Target, a helicase-associated domain-containing protein from Flavobacteriaceae: MIHPQIKKSFLWSHFDFTNPQHRYVLSLAMQFGWSKIHPITGKQVADLGALDKWLKGKSKIGQSPVLKPLMEMTPTETSRIIVALENMVAKKHEA

Starting nanobody (VHH), numbered sequentially along the chain: QVQLQESGGGLVQAGGSLRLSCAASGSINGAYDVGWYRQAPGKEREFVAAIMGLGNTNYRDSVKGRFTISRDNAKNTVYLQMNSLKPEDTAVYYCAALRLNSGGERLYWGQGTQVTVSS

Predicted starting complex, target first:
Amino acid sequence: MIHPQIKKSFLWSHFDFTNPQHRYVLSLAMQFGWSKIHPITGKQVADLGALDKWLKGKSKIGQSPVLKPLMEMTPTETSRIIVALENMVAKKHEA
Amino acid sequence: QVQLQESGGGLVQAGGSLRLSCAASGSINGAYDVGWYRQAPGKEREFVAAIMGLGNTNYRDSVKGRFTISRDNAKNTVYLQMNSLKPEDTAVYYCAALRLNSGGERLYWGQGTQVTVSS
């Protein structure tokens, strides 16, 4: 579902928490090490700033194979970034 | 820069209800996570409830089922509906808003509104 209030100019990592693919993307980001403590809730959450840079092609460690906001991706496009993130997580654990 | 103003506090008898408002001077649409904290005299500030940018909510266990947080983006306002109030809910309630953008976070606090629940 695309909500008209989502603004492209802020964070491309904005997500629909009811979307299972989006939840898995955030889980993979956290597994990779993009995580932080949320200042309001105190819970560990995905670092949306780090994921945003990767989605925009601005990360030093690589970039998303689909350069658009997560909220604008089709399920197929989201699957492509999931595979990329899975590969990143797998490579990190090889050490 | 965002300024937050809480309102809707007051004196209420146990079992009653109050609705707190957190009005923002600027847009606090889906790019902001917004929450409520409270602090009673002699106690540490504690988390009460939050509504995330896309609408998912979080609650302190002791208020689940009694308090409901909601957002009206058109009015730049977040509400805390407090039902079945107890003397233990007596505190100053603070609104907090978190803006995330690339490479940074900004956390804003309101001035607080007093809620007093008499037995």
């Amino acid at each position: 579902m695309i909500h008209p209030q989502i603004k492209k100019s802020f964070l491309w990592s904005h997500f629909d928490f009811t979307n299972p693919q989006h939840r898995y993307v955030l889980s993979l980001a956290m597994q990779f090490g993009w995580s932080k403590i949320h200042p309001i809730t105190g819970k560990q959450v995905a670092d949306l700033g780090a994921l945003d840079k990767w989605l925009k092609g601005k990360s030093k460690i690589g970039q998303s194979p689909v350069l658009k906001p997560l909220m604008e991706m089709t399920p197929t496009e989201t699957s492509r970034i999931i595979v990329a993130l899975e590969n990143m997580v797998a490579k990190k654990h090889e050490a | 820069q965002v300024q937050l103003q809480e309102s809707g506090g007051g004196l209420v008898q146990a079992g009653g209800s109050l609705r707190l408002s957190c009005a923002a001077s600027g847009s606090i649409n889906g790019a902001y996570d917004v929450g409520w904290y409270r602090q009673a005299p002699g106690k540490e500030r504690e988390f009460v409830a939050a509504i995330m940018g896309l609408g998912n909510t979080n609650y302190r266990d002791s208020v689940k089922g009694r308090f409901t947080i909601s957002r009206d983006n058109a009015k730049n306002t977040v509400y805390l509906q407090m039902n079945s109030l107890k003397p233990e809910d007596t505190a100053v309630y603070y609104c907090a808003a978190l803006r995330l953008n690339s490479g940074g976070e900004r956390l804003y606090w309101g001035q607080g509104t007093q809620v007093t629940v008499s037995s």

Every structure and binding outcome here is computed, and none comes from a measurement.

## Round 1: Leu98→Met

Leu98→Met, in the binder's CDR3, is computed to be unfavorable. Leucine rests against His38, Pro39 and Ile40 of the target, whereas methionine leaves the model without a reliable placement for the binder. Both are hydrophobic, so the branched shape of leucine probably matters. The starting sequence remains the working design.

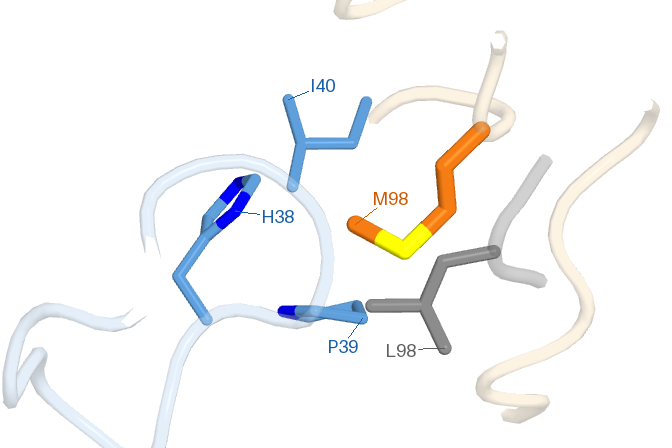
Leu98→Met beside target His38, Pro39 and Ile40, with the old side chain in gray, the new one in orange and target residues in blue. In every panel, a dashed line is a polar contact in that particular model; some don't hold up in repeat predictions, and the text doesn't count them.

## Round 2: Ser102→Glu

Ser102→Glu in CDR3 leaves predicted binding about the same. Serine only grazes target Leu11, Asp52 and Lys56. Glutamate lies against target Lys56 and forms salt bridges with it and target Lys58, while binder Met52 gains contact with target Thr41. Charge pairs near solvent often do little more than repay the cost of shedding water, which may be the case here. Serine stays.

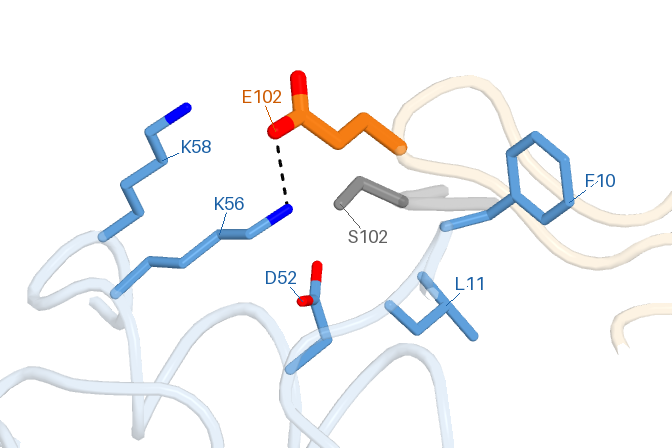
Ser102→Glu with target Leu11, Asp52, Lys56 and Lys58.

## Round 3: Ala50→Leu

With Ala50→Leu in CDR2, the nanobody is a poorer predicted binder. Alanine sits just within reach of target Ile40 and Thr41, and the leucine variant has no dependable modelled complex. The light contact probably does not mean there is room for a much larger side chain, and alanine is kept.

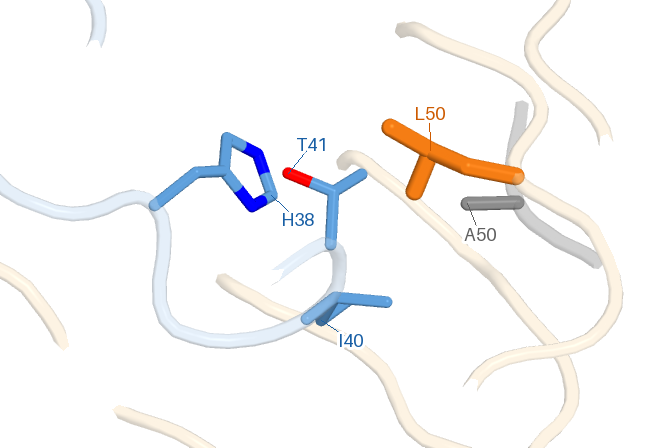
Ala50→Leu near target His38, Ile40 and Thr41.

## Round 4: Asn101→Tyr

The CDR3 replacement Asn101→Tyr is computed to be roughly neutral. Asparagine and tyrosine both merely brush target Leu11, so the aromatic ring appears to find no useful surface to cover. The working design keeps asparagine.

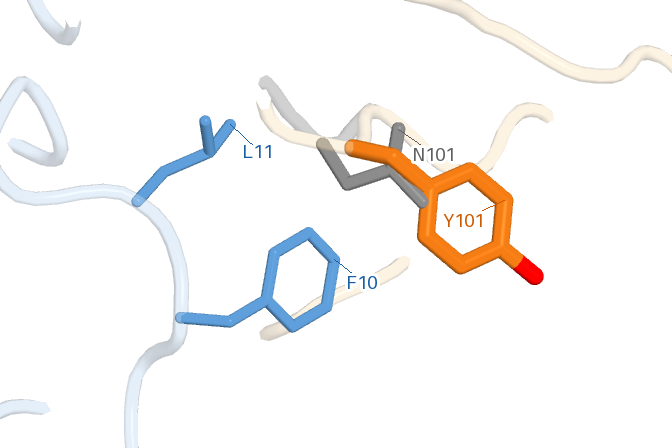
Asn101→Tyr next to target Phe10 and Leu11.

## Round 5: Leu98→Lys

Leu98→Lys makes the design less likely to bind, by the model. The leucine's packing against target His38, Pro39 and Ile40 gives way to an uncertain arrangement of the two proteins. Lysine lacks leucine's branching and would bring a charge to a largely nonpolar patch, and either could account for the loss. Leucine stays.

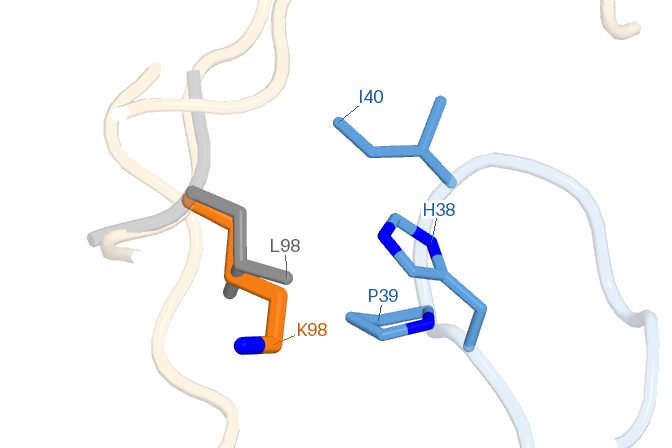
Leu98→Lys with target His38, Pro39 and Ile40.

## Round 6: Glu105→Arg

Glu105→Arg, in CDR3, is computed to be strongly unfavorable. Glutamate forms a salt bridge with target Lys36, and with arginine the model finds no convincing complex. Reversing the charge presumably turns an attraction into a repulsion, so glutamate is retained.

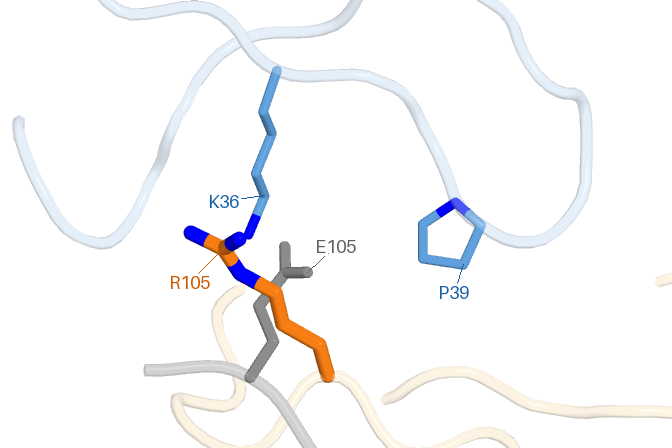
Glu105→Arg near target Lys36 and Pro39.

## Round 7: Leu98→Val

Leu98→Val gives a poorer predicted binder and is set aside. Valine is nonpolar like leucine but a carbon shorter, and it may be unable to span target His38, Pro39 and Ile40 as leucine does. Its modelled placement is too uncertain to show which contacts survive.

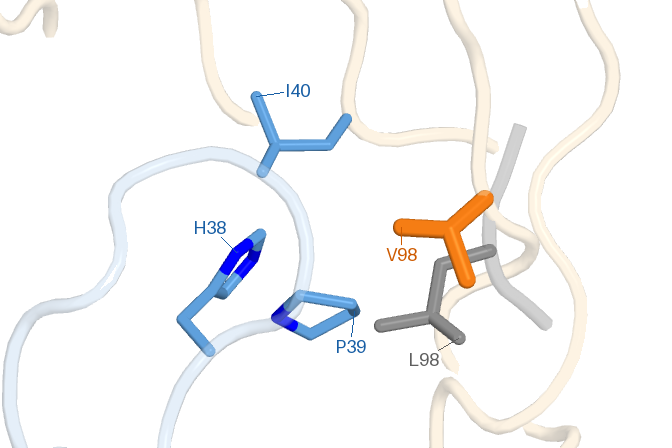
Leu98→Val alongside target His38, Pro39 and Ile40.

## Round 8: Asp33→Arg

By the model, Asp33→Arg in CDR1 makes binding far less likely. Aspartate lies against target His38 and hydrogen-bonds to it, while the arginine variant cannot be positioned with confidence. A long, positive side chain is probably a poor substitute for a short hydrogen-bond acceptor beside this histidine. Aspartate remains.

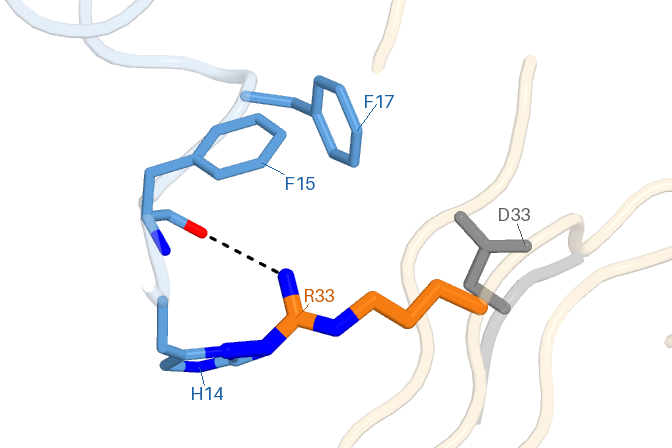
Asp33→Arg, with the old binder laid onto the new pose and target His14, Phe15 and Phe17 drawn.

## Round 9: Gly35→Ala

Gly35→Ala, also in CDR1, yields a much poorer predicted binder. Glycine makes only marginal contact with target Ile40, yet adding a methyl group leaves no trustworthy complex. The absence of a side chain may be what gives that isoleucine room, although an effect on the nanobody's own backbone is also possible. Glycine is kept.

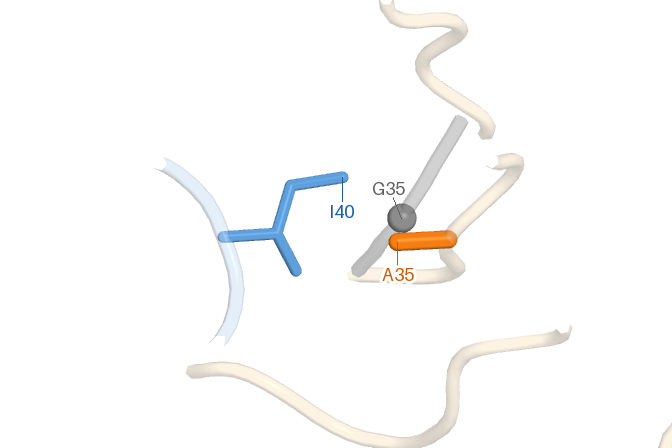
Gly35→Ala beside target Ile40.

## Round 10: Leu100→Gln

Leu100→Gln in CDR3 is computed to be favorable. Leucine presses against target Leu11 and Leu48, whereas glutamine only skims those residues and target His14. The contacts do not explain the gain, since they become lighter. One possibility is that a flexible polar side chain suits a partly exposed position. Gln100 enters the working design.

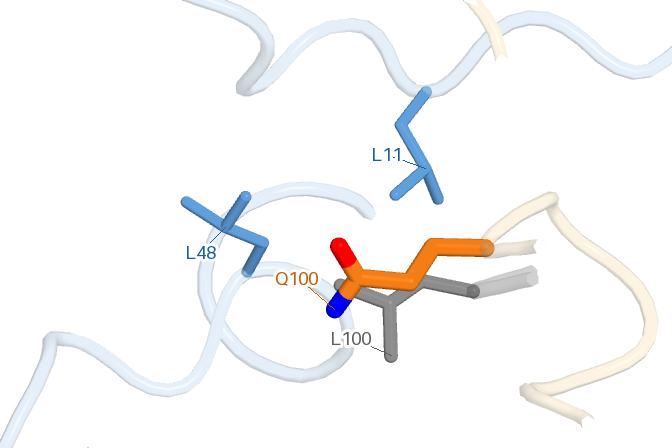
Leu100→Gln with target Leu11 and Leu48.

## Round 11: Gly35→Ile

With Gly35→Ile, the model rates the nanobody far less likely to bind. As with alanine, glycine's faint contact with target Ile40 gives way to an unreliable complex. Both a small and a large hydrophobic side chain fare badly, which supports the idea that this space needs to stay open. The working design is unchanged.

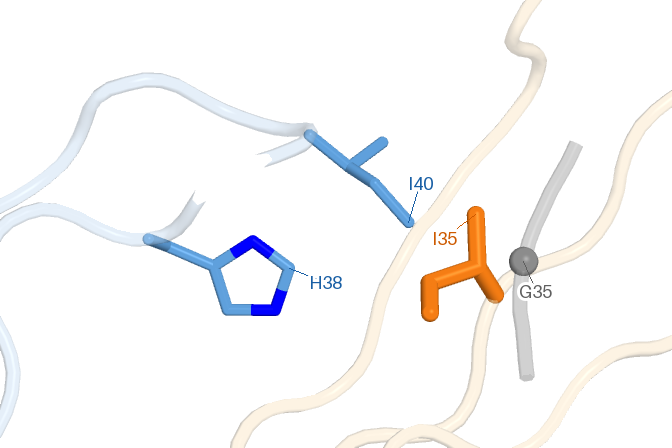
Gly35→Ile near target His38 and Ile40.

## Round 12: Ala96→Val

Ala96→Val, at the base of CDR3, produces a better predicted binder. Both residues contact target Ile40, and valine's extra methyl groups plausibly fit around it more snugly.

Other contacts adjust too. Binder Met52 now meets target His38, binder Asn58 trades its hydrogen bond to target Lys43 for packing against it, and binder Leu107 moves its contact from target Ile40 to Pro39. These shifts may contribute to the result. Val96 is carried forward with Gln100.

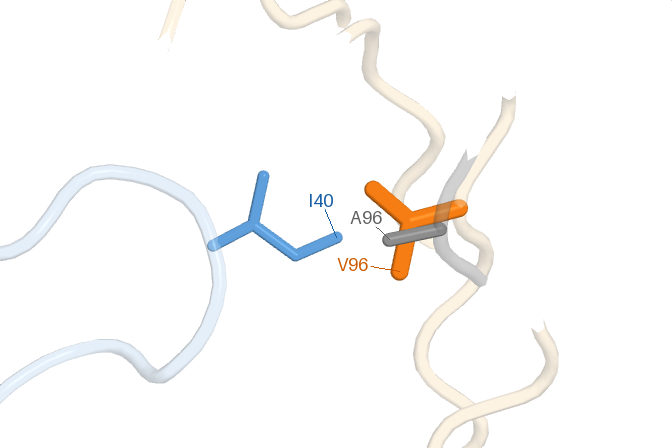
Ala96→Val next to target Ile40.

## Round 13: Gln100→Tyr

Gln100→Tyr is computed to be unfavorable. In the working design, glutamine lightly touches target Leu11, Lys36 and Leu48. Tyrosine settles against target Leu11 and hydrogen-bonds to target His38, but the binder shifts position. Its Leu107 regains target Ile40, while its Ser102 loses a backbone hydrogen bond that the working design makes with target Ser9. Accommodating the ring seems to cost more than its new contacts return, and glutamine stays.

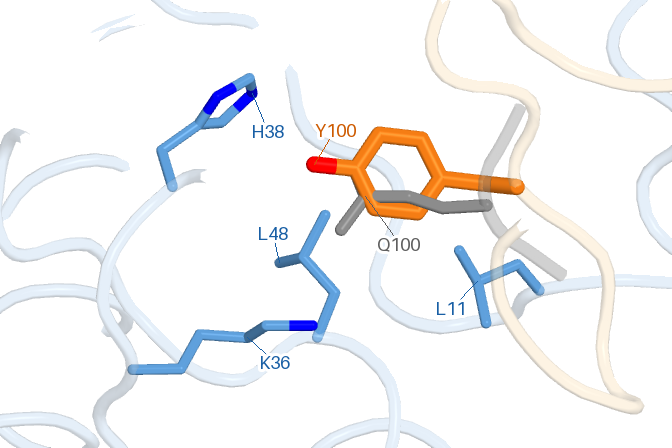
Gln100→Tyr among target Leu11, Lys36, His38 and Leu48.

## Round 14: Leu54→Gly

Leu54→Gly in CDR2 makes the design more likely to bind, by the model. Leucine leans on target His14 and Phe15. Glycine instead makes a backbone-to-backbone hydrogen bond with target Phe17, and binder Leu107 recovers its contact with target Ile40. Being small and flexible, glycine probably lets CDR2 approach the target loop closely enough for the main chains to pair. Gly54 joins Val96 and Gln100 in the working design.

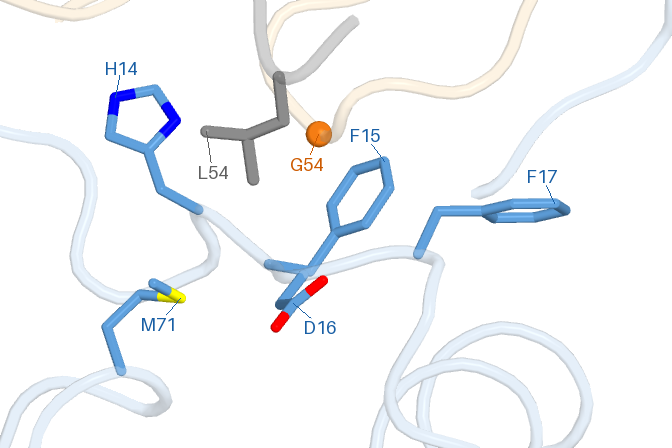
Leu54→Gly with target His14, Phe15, Asp16 and Phe17.

## Round 15: Val96→Ala

The reversal Val96→Ala gives a poorer predicted binder. Alanine still reaches target Ile40, as valine does, but binder Leu98 no longer packs against that residue. This agrees with round 12 and suggests that valine helps hold together the nonpolar cluster around the isoleucine. Valine is retained.

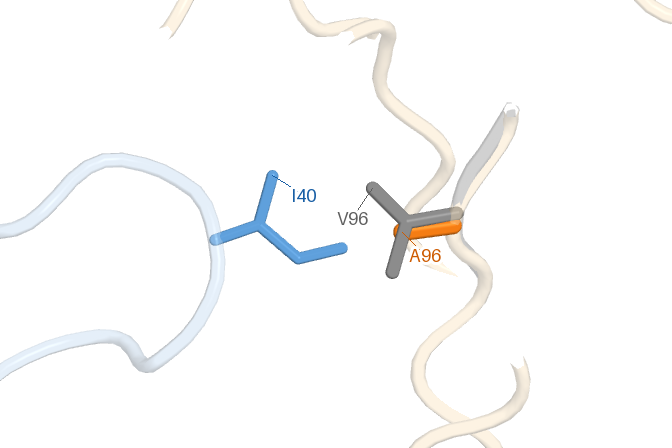
Val96→Ala beside target Ile40.

## Round 16: Ser102→Tyr

Ser102→Tyr is computed to be highly unfavorable. In the working design, serine nestles against target Ser9 and their backbones share a hydrogen bond. Tyrosine loses that bond and makes only glancing contact with target Ser9 and Leu11, while binder Leu107 comes away from target Ile40. The bulky ring likely holds the backbones apart. Glutamate is tolerated here in round 2, but in a design that has no such bond to lose. Serine stays.

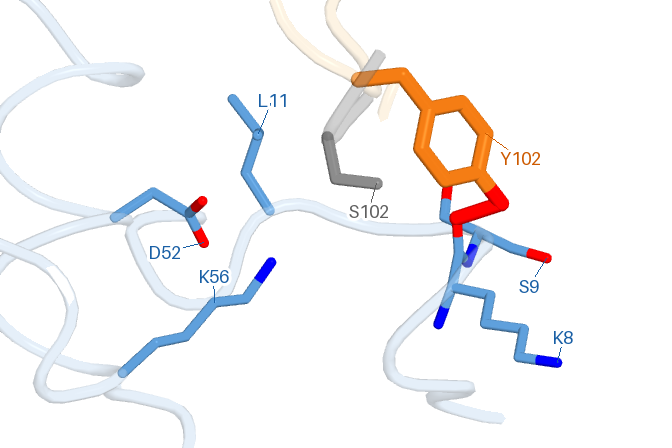
Ser102→Tyr with target Lys8, Ser9, Leu11, Asp52 and Lys56.

## Round 17: Leu98→Ile

Leu98→Ile leaves the nanobody less likely to bind, by the model. Isoleucine keeps leucine's contacts with target Pro39 and Ile40 but loses the one with target His38. The two side chains are isomers, so the difference points to where the branch sits. Leucine is kept.

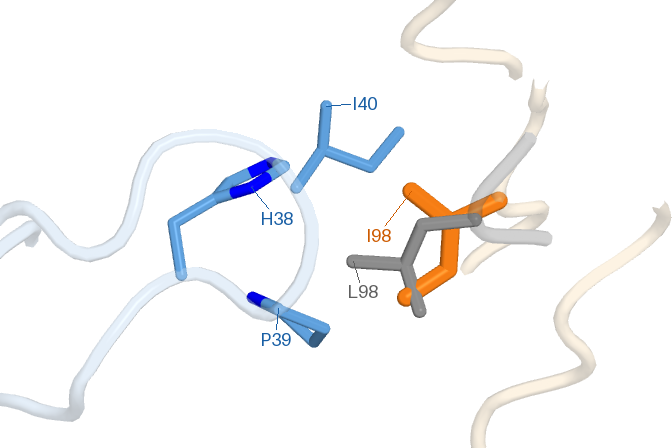
Leu98→Ile against target His38, Pro39 and Ile40.

## The resulting design

The best design of the series carries Leu54→Gly/Ala96→Val/Leu100→Gln. It is a far better predicted binder than the starting nanobody, and its interface is modelled with confidence.

Its sequence is: QVQLQESGGGLVQAGGSLRLSCAASGSINGAYDVGWYRQAPGKEREFVAAIMGGGNTNYRDSVKGRFTISRDNAKNTVYLQMNSLKPEDTAVYYCVALRQNSGGERLYWGQGTQVTVSS

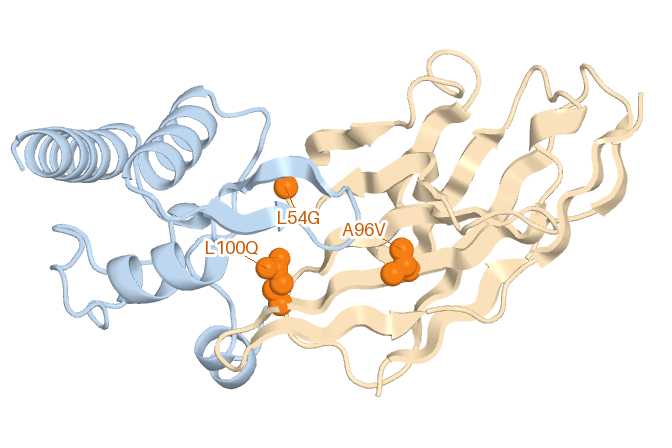
The whole final complex, with the target in pale blue, the binder in pale orange and the side chains that differ from the start as orange spheres.

## What the predictions favor

The predictions favor a closely fitted nonpolar pocket around target Ile40. Binder Tyr37 and Phe47 from the framework line it together with Val96, Leu98 and Leu107 from CDR3, and Tyr37 also hydrogen-bonds to the isoleucine's backbone. Valine is preferred to alanine at binder position 96, and leucine to methionine, lysine, valine or isoleucine at 98. Nearby, small residues do best: glycine at 35, where even alanine carries a large predicted penalty, and alanine over leucine at 50.

Beside this pocket, the model favors the binder's acidic residues, with Asp33 hydrogen-bonded to target His38 and Glu105 paired with target Lys36. Arginine at either binder position sharply lowers predicted binding.

Elsewhere, the preference is for small residues that let the backbones meet: binder Gly54 with target Phe17, and binder Ser102 with target Ser9. At binder position 100, next to target Leu11, glutamine is favored over leucine and tyrosine. Binder Met52, Asn56 and Asn58 add packing against target His38, Phe17 and the Thr41 and Lys43 pair respectively, though no replacement tests them.

By these predictions, the things to avoid are crowding the space around target Ile40, reversing the acidic charges, and placing tyrosine at binder position 100 or 102, where it costs the backbone bond to target Ser9. Added side-chain contacts alone are an unreliable guide to better predicted binding.